Tuning a minibinder against a bacterial SRPBCC domain-containing protein

The starting design is a helical minibinder of 75 residues that lays its first two helices across a hydrophobic patch on a bacterial SRPBCC domain-containing protein. All structures and binding changes described here are computed predictions, not experimental observations.

Target sequence: MTAPIQATTTRTTFRMSTAVSAEIAAPPAAVWALLTDVAAQRRWNSTLTNIDGEIAAGGTVSLVAVASPGRTFKLKVSDVVAGEQMAWSDGFAPMFRGVRTFRLTALPAGGTRFAMDEVFAGLMLPMIAGSLPDFVPIFEAYAADLKRAAETGV

Starting design: DEASRRLLIKLIRGYIRFIQINFGPFPNLDDLEAKLVQKFDIFWNLVRAQYDLSDDLTKADGLKLLKEAVKEEEQ

Computed backbone of the complex, before any changes:
Amino acid sequence: MTAPIQATTTRTTFRMSTAVSAEIAAPPAAVWALLTDVAAQRRWNSTLTNIDGEIAAGGTVSLVAVASPGRTFKLKVSDVVAGEQMAWSDGFAPMFRGVRTFRLTALPAGGTRFAMDEVFAGLMLPMIAGSLPDFVPIFEAYAADLKRAAETGV
Amino acid sequence: DEASRRLLIKLIRGYIRFIQINFGPFPNLDDLEAKLVQKFDIFWNLVRAQYDLSDDLTKADGLKLLKEAVKEEEQ
Repeated sequence: MTAPIQATTTRTTFRMSTAVSAEIAAPPAAVWALLTDVAAQRRWNSTLTNIDGEIAAGGTVSLVAVASPGRTFKLKVSDVVAGEQMAWSDGFAPMFRGVRTFRLTALPAGGTRFAMDEVFAGLMLPMIAGSLPDFVPIFEAYAADLKRAAETGV
Repeated sequence: DEASRRLLIKLIRGYIRFIQINFGPFPNLDDLEAKLVQKFDIFWNLVRAQYDLSDDLTKADGLKLLKEAVKEEEQ
């Protein structure tokens, strides 16, 4: 029996942040392999219709989200520490920029604490804030999918 | 003044890019300009709230700069 996975969105005028965490009964290296393998992502991640590219330092990821059909997002991969963290980012300051951060922490009893957050920030955020999807269920599904894949070996 | 004018031009180009990405694609420059003009008051008010532009730059000046910048989008 595990605690429910819950995400939270915090919003101010020019900044919106969504975060989720989950404890996964698998070592960080196994979770990291699932996060950084685009073919695996296409299998386990129900929040995407497609993902391509290279999830590695200096790489570029192209994805299509279920919540935004018909749009391809191109993201730069940065801040990579294998088995621990990475960031995916797009956009241009000061108008509008998004940064998604992934973190893995080894748990004392074994397993991994997975954390994901995404920050949208910029002057123009108020113009589109009402049309953005609700990221809470999206982040909860993302974490639950990763947990299931890591714990079942799929 | 000249520093404020240069900053406003840069912000206007960012605004054009933002509108193209979030409300596009547009079939022609007239449709792009119409959307930019439609939302210009929101952009202008946000810029004035967040940036210390010279008081002698008016919304009408900003709109003129916007229309000039749209003509440069020939590609």

On the binder's first helix, Phe18 sits among the target's Phe96, Met124, Met127 and Ile128, while binder residues Leu11 and Ile21 meet the target's Met95 and Phe92, respectively. On the second helix, Phe43 rests against target Met124, and Leu46 and Gln50 cover target Phe14 and Leu123. Every mutation is in the binder, and each mutant is compared with the parent sequence, meaning the best design so far.

The first mutant combines F18W, N22L and Q50E, and it ranks lower. It enlarges the central ring, removes a polar amide beside target Ile128, and puts a negative charge where Gln50 meets target Phe14 and Leu123. The model cannot place this binder reliably, and any of these changes could be responsible.

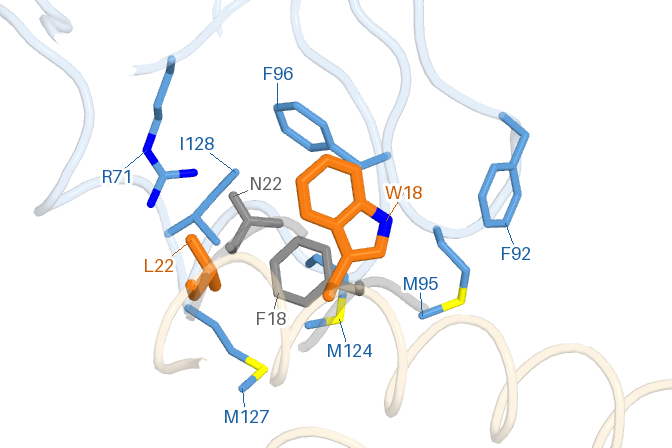
F18W and N22L near target Arg71, Phe96, Met124 and Ile128, with old side chains in gray, new ones in orange and target residues in blue. Throughout, dashed lines are the polar contacts of just the one model drawn; the text follows the consensus of the predictions, so the two can differ.

F18L on its own is computed to be unfavorable. Leucine is still hydrophobic, but it lacks the broad, flat ring that lies against target Phe96 and Met124, and no dependable binding position emerges. In this sequence, the ring may help to seat the binder.

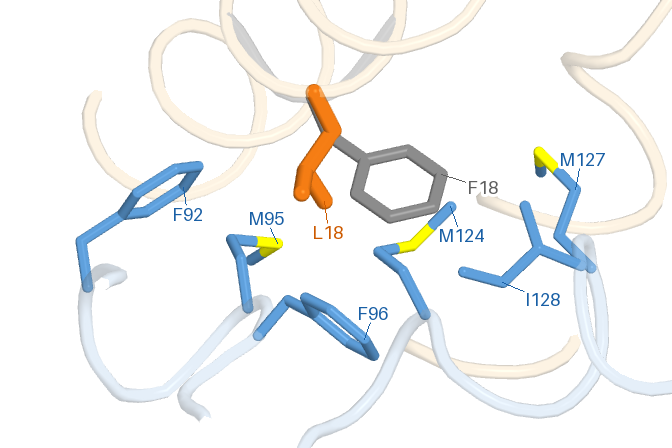
F18L laid onto the earlier design's pose, with target Phe96, Met124, Met127 and Ile128.

L57I leaves the ranking about where it was. It moves the branch point of a side chain in a binder loop, where neither version makes lasting contact with the target. The starting design remains the parent sequence.

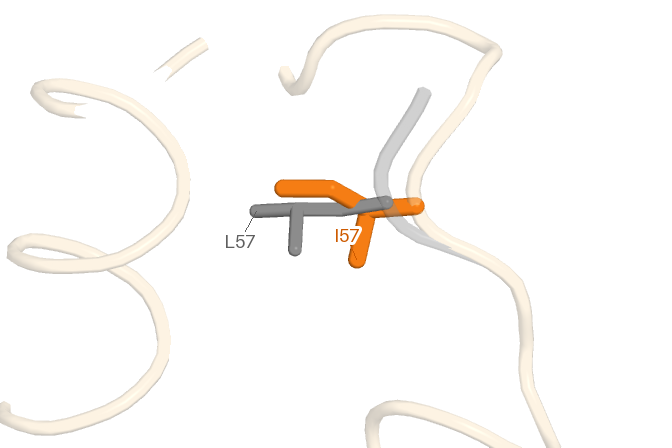
L57I, with no target residue close enough to be drawn.

Together, I21A, F23W and F43I come out behind in the prediction. The side chains facing target Phe92 and Met124 get smaller, while the one against target Met127 and Ile128 grows. Lost packing and crowding are both plausible, but the modelled complex is too uncertain to tell them apart.

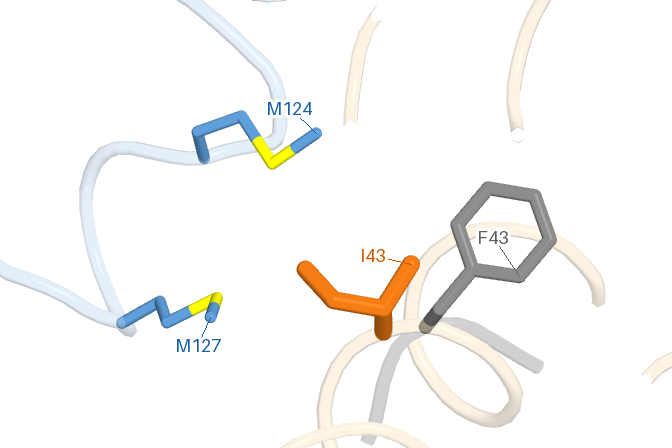
F43I beside target Met124 and Met127.

With K10E, the modelled interaction gets stronger. A positive charge on the first helix becomes negative, yet neither lysine nor glutamate holds a contact with the target, so the contacts do not explain the gain. A longer-range electrostatic effect is one possibility. K10E joins the parent sequence.

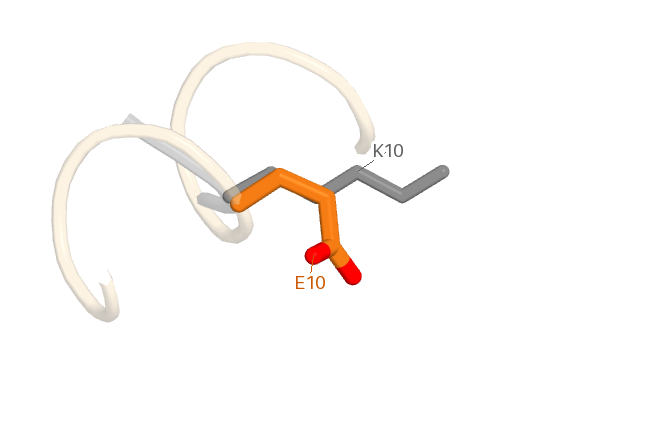
K10E, with no target residue near enough to appear.

N22Q ranks higher and is also carried forward. In the current parent sequence, Asn22 donates or accepts a hydrogen bond with target Arg71. Glutamine carries the same amide one carbon farther out and only grazes target Arg71, Phe96 and Ile128. Elsewhere, binder Ile21 gains contact with target Phe92, while binder Tyr15 and Phe23 lose target Met124 and Ile128, respectively. The benefit may come from a shift in how the helix sits, since glutamine itself touches so little.

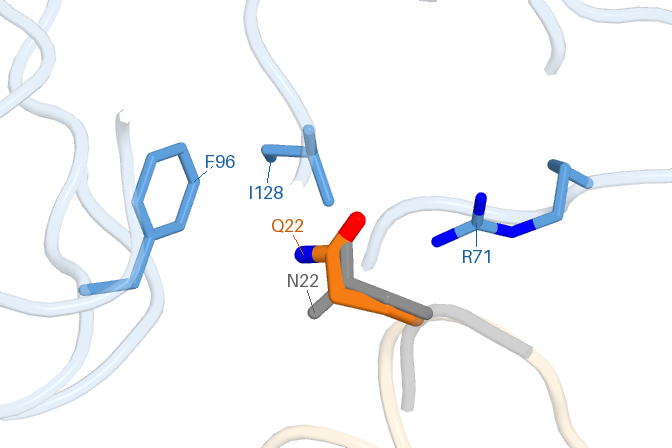
N22Q with target Arg71, Phe96 and Ile128.

F18W, now tried alone, is far less likely to bind, by the model. Phe18 lies against target Met95, Phe96, Met124 and Ile128, and tryptophan trades the Phe96 contact for Met127. Binder Tyr15 also picks up target Met124, and binder Phe43 reaches target Leu123. The larger ring may fit this hollow poorly, and the added contacts nearby evidently do not compensate.

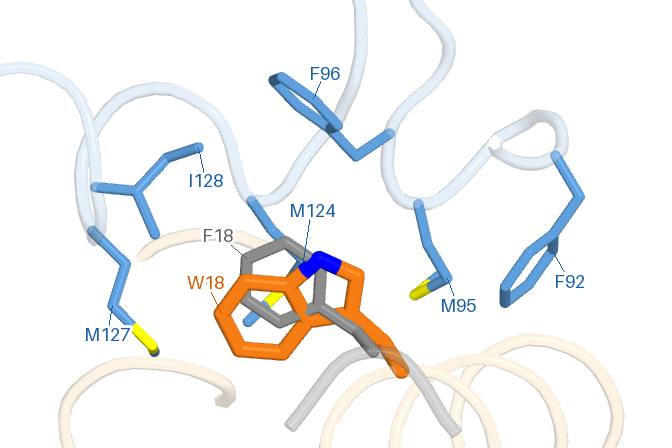
F18W among target Met95, Phe96, Met124, Met127 and Ile128.

F18L returns, this time alongside the inherited Glu10 and Gln22, and comes out far behind in the prediction. Without the ring that spans target Met95, Phe96, Met124 and Ile128, the binder again has no well-defined placement. The mutations kept so far do not appear to make leucine an adequate substitute.

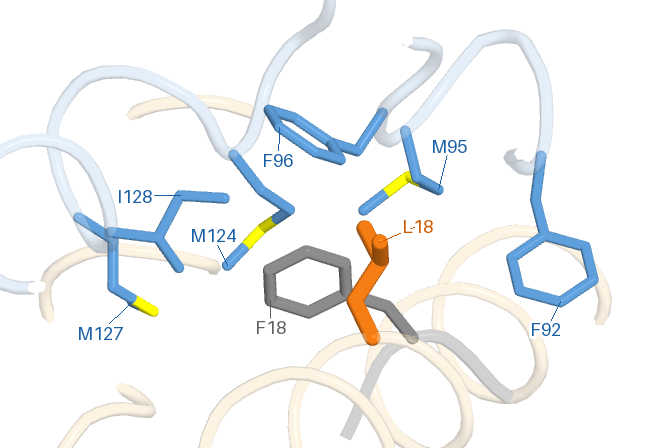
F18L among target Met95, Phe96, Met124 and Ile128.

L46A is computed to be favorable. On the second helix, Leu46 touches target Phe14, Leu123 and Pro126, and alanine gives up only Pro126. Meanwhile, binder Tyr15, Ile19 and Gln22 gain contacts with target Met124, Met127 and Ile128, respectively, although binder Ile21 leaves target Phe92. A smaller side chain may let the helices settle more comfortably onto the patch. Ala46 becomes part of the parent sequence.

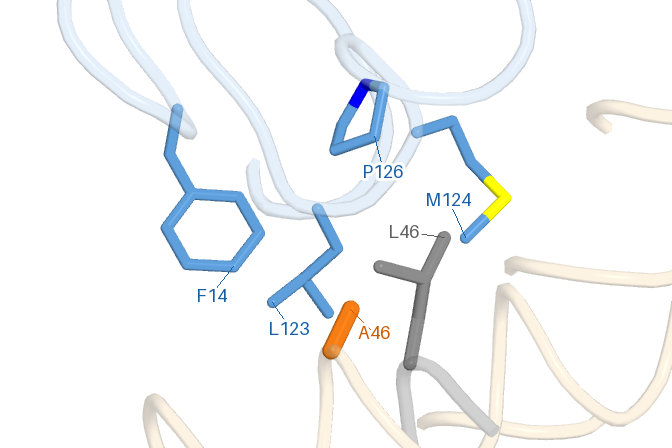
L46A beside target Phe14, Leu123, Met124 and Pro126.

The modelled interaction gets weaker with L11R. Leu11 rests on target Met95, and arginine keeps that contact while extending to target Pro94. Both partners are nonpolar, so they probably offer little to offset the cost of drawing a charged group away from water.

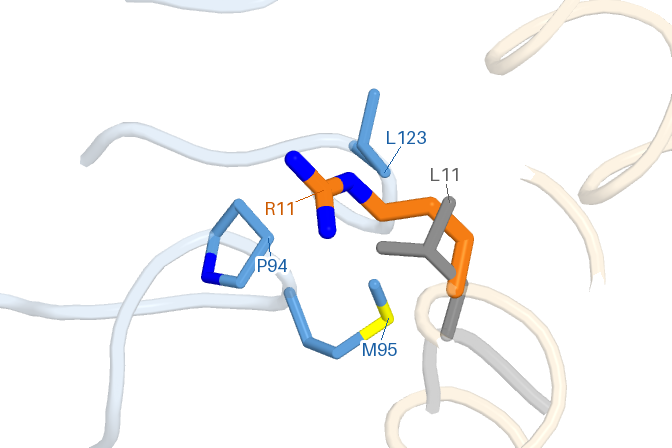
L11R near target Pro94, Met95 and Leu123.

F43V ranks lower than the parent sequence. From the second helix, Phe43 bridges target Met95 and Met124, whereas the shorter valine reaches only Met124. Aromatic rings pair well with methionine, and losing part of that arrangement is a likely cause.

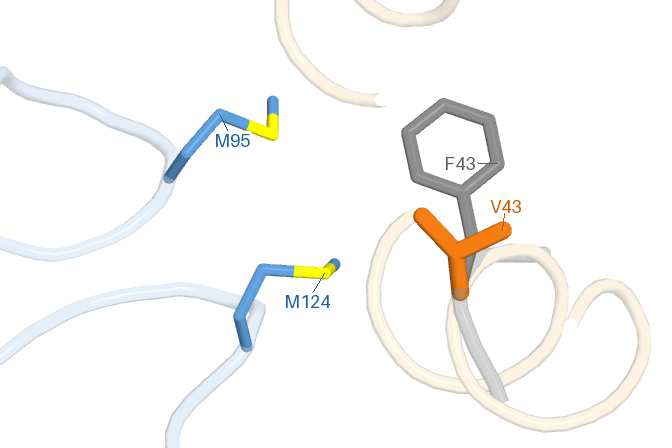
F43V with target Met95 and Met124.

E72A comes out about even in the prediction and is not kept. It removes a negative charge from the third helix, where neither glutamate nor alanine engages the target in any consistent way.

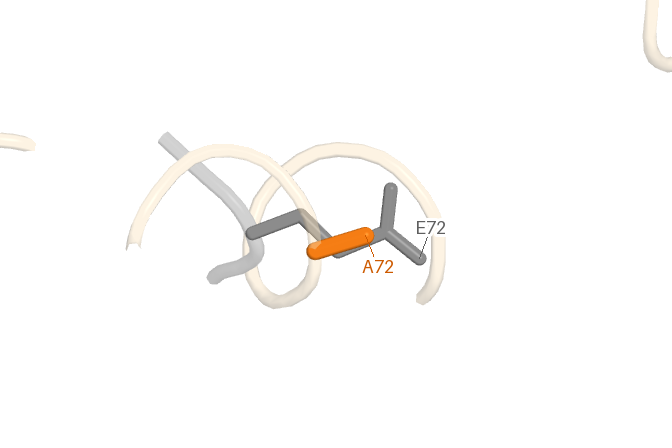
E72A, with no target residue within drawing distance.

F18V is computed to be strongly unfavorable. Valine is short and branches close to the backbone, so it probably cannot fill the space that phenylalanine occupies among target Met95, Phe96, Met124 and Ile128. It is also less suited to a helix. The model gives no trustworthy complex in which to check either idea.

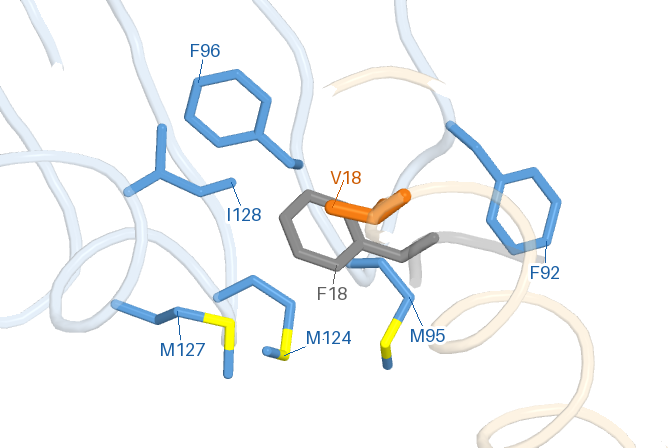
F18V amid target Met95, Phe96, Met124 and Ile128.

The mutant carrying F18L, Q20R and L36A comes out ahead in the prediction, and all three mutations enter the parent sequence. Leu18 retains the ring's partners and adds target Phe92 and Met127. Binder Ile21 regains target Phe92 and binder Ile42 reaches target Met124, while binder Gln22 loosens its hold on target Ile128. Positions 20 and 36 have no stable target contact before or after.

Leucine can therefore serve at position 18, depending on the sequence around it. Arg20 or Ala36 might adjust how the helices sit, but this mutant also inherits Ala46, which both earlier F18L mutants lack. No single mutation can take the credit.

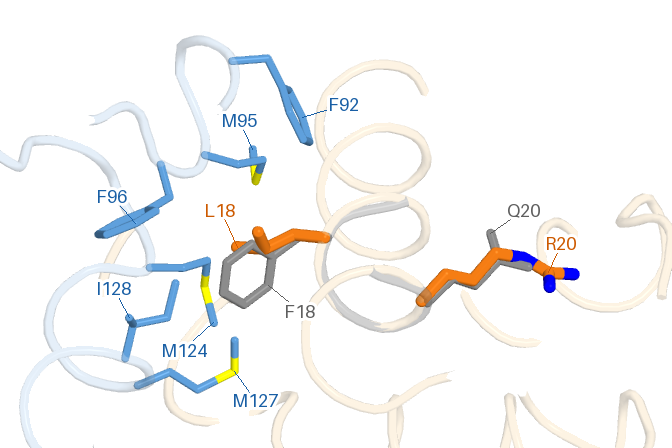
F18L and Q20R, with target Phe92, Met95, Phe96, Met124, Met127 and Ile128.

Combining G14V, Q22M and F23V makes the design much less likely to bind, by the model. Binder Gly14 skims target Phe92 and Met95, so valine may crowd that close approach. The mutant also replaces an amide that brushes target Met127, Ile128 and Ser131, and removes the binder's Phe23 ring from target Met127. Its placement is uncertain, and the effects cannot be separated.

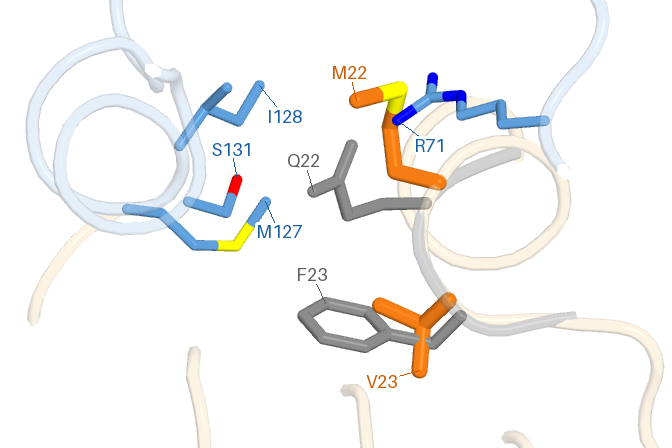
Q22M and F23V laid onto the earlier design's pose, near target Arg71, Met127, Ile128 and Ser131.

A mutant with L11M, I21L and A46V ranks far lower. These substitutions are all hydrophobic, but they reshape the side chains facing target Met95, Phe92, and the pair of Phe14 and Leu123, respectively. No convincing bound arrangement results, which suggests that shape matters at one or more of these sites.

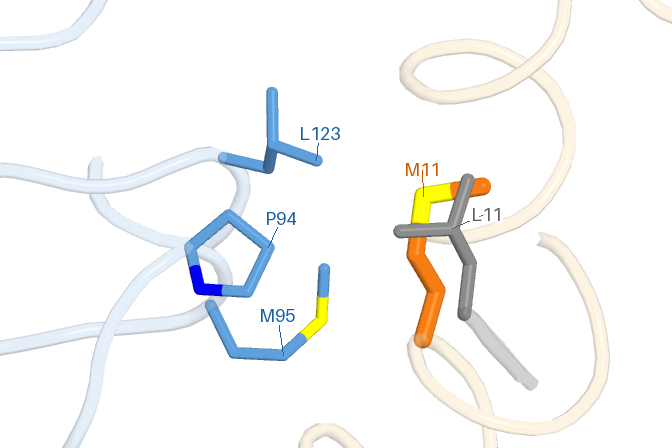
L11M, from the combined mutant, near target Pro94, Met95 and Leu123.

With L11M alone, the modelled interaction gets much weaker. Like arginine before it, methionine keeps leucine's contact with target Met95 and adds Pro94. Farther along the helix, binder Ile21 loses target Phe92. The compact, branched leucine may position this helix better than either long, flexible replacement does.

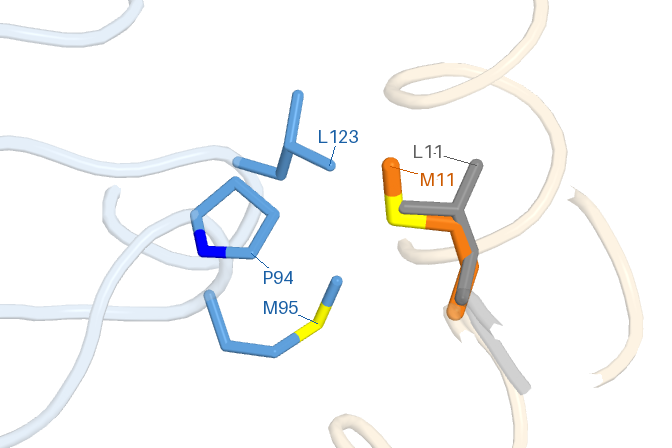
L11M beside target Pro94, Met95 and Leu123.

The best design overall carries K10E, F18L, Q20R, N22Q, L36A and L46A. It ranks far higher than the starting design, and its interface is predicted with confidence.

Final design: DEASRRLLIELIRGYIRLIRIQFGPFPNLDDLEAKAVQKFDIFWNAVRAQYDLSDDLTKADGLKLLKEAVKEEEQ

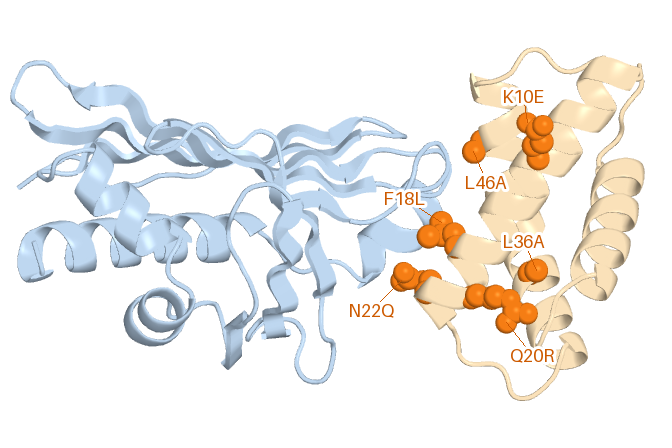
The final complex, with the target in pale blue, the binder in pale orange and side chains that differ from the start as orange spheres.

The predictions favor a binder that covers this target's phenylalanines and methionines with a closely fitted hydrophobic face. Binder position 18 is at the center, touching target Phe92, Met95, Phe96, Met124, Met127 and Ile128. Phenylalanine suits it in the earlier sequences, and leucine only in the final combination. Around it, the model prefers Leu11 against target Met95, aromatic Phe43 across target Met95 and Met124, and a small Ala46 beside target Phe14 and Leu123. Binder Arg17 and Ile21 cover target Phe92, while binder Ile19, Phe23, Lys39 and Ile42 gather around target Met127. Glu10 and Gln22 are favored too, despite having little or no direct contact.

The predictions argue against tryptophan or valine at position 18, arginine or methionine at 11, and valine at 43. On this patch, side-chain shape and the surrounding sequence appear to matter more for predicted binding than added bulk or extra contacts.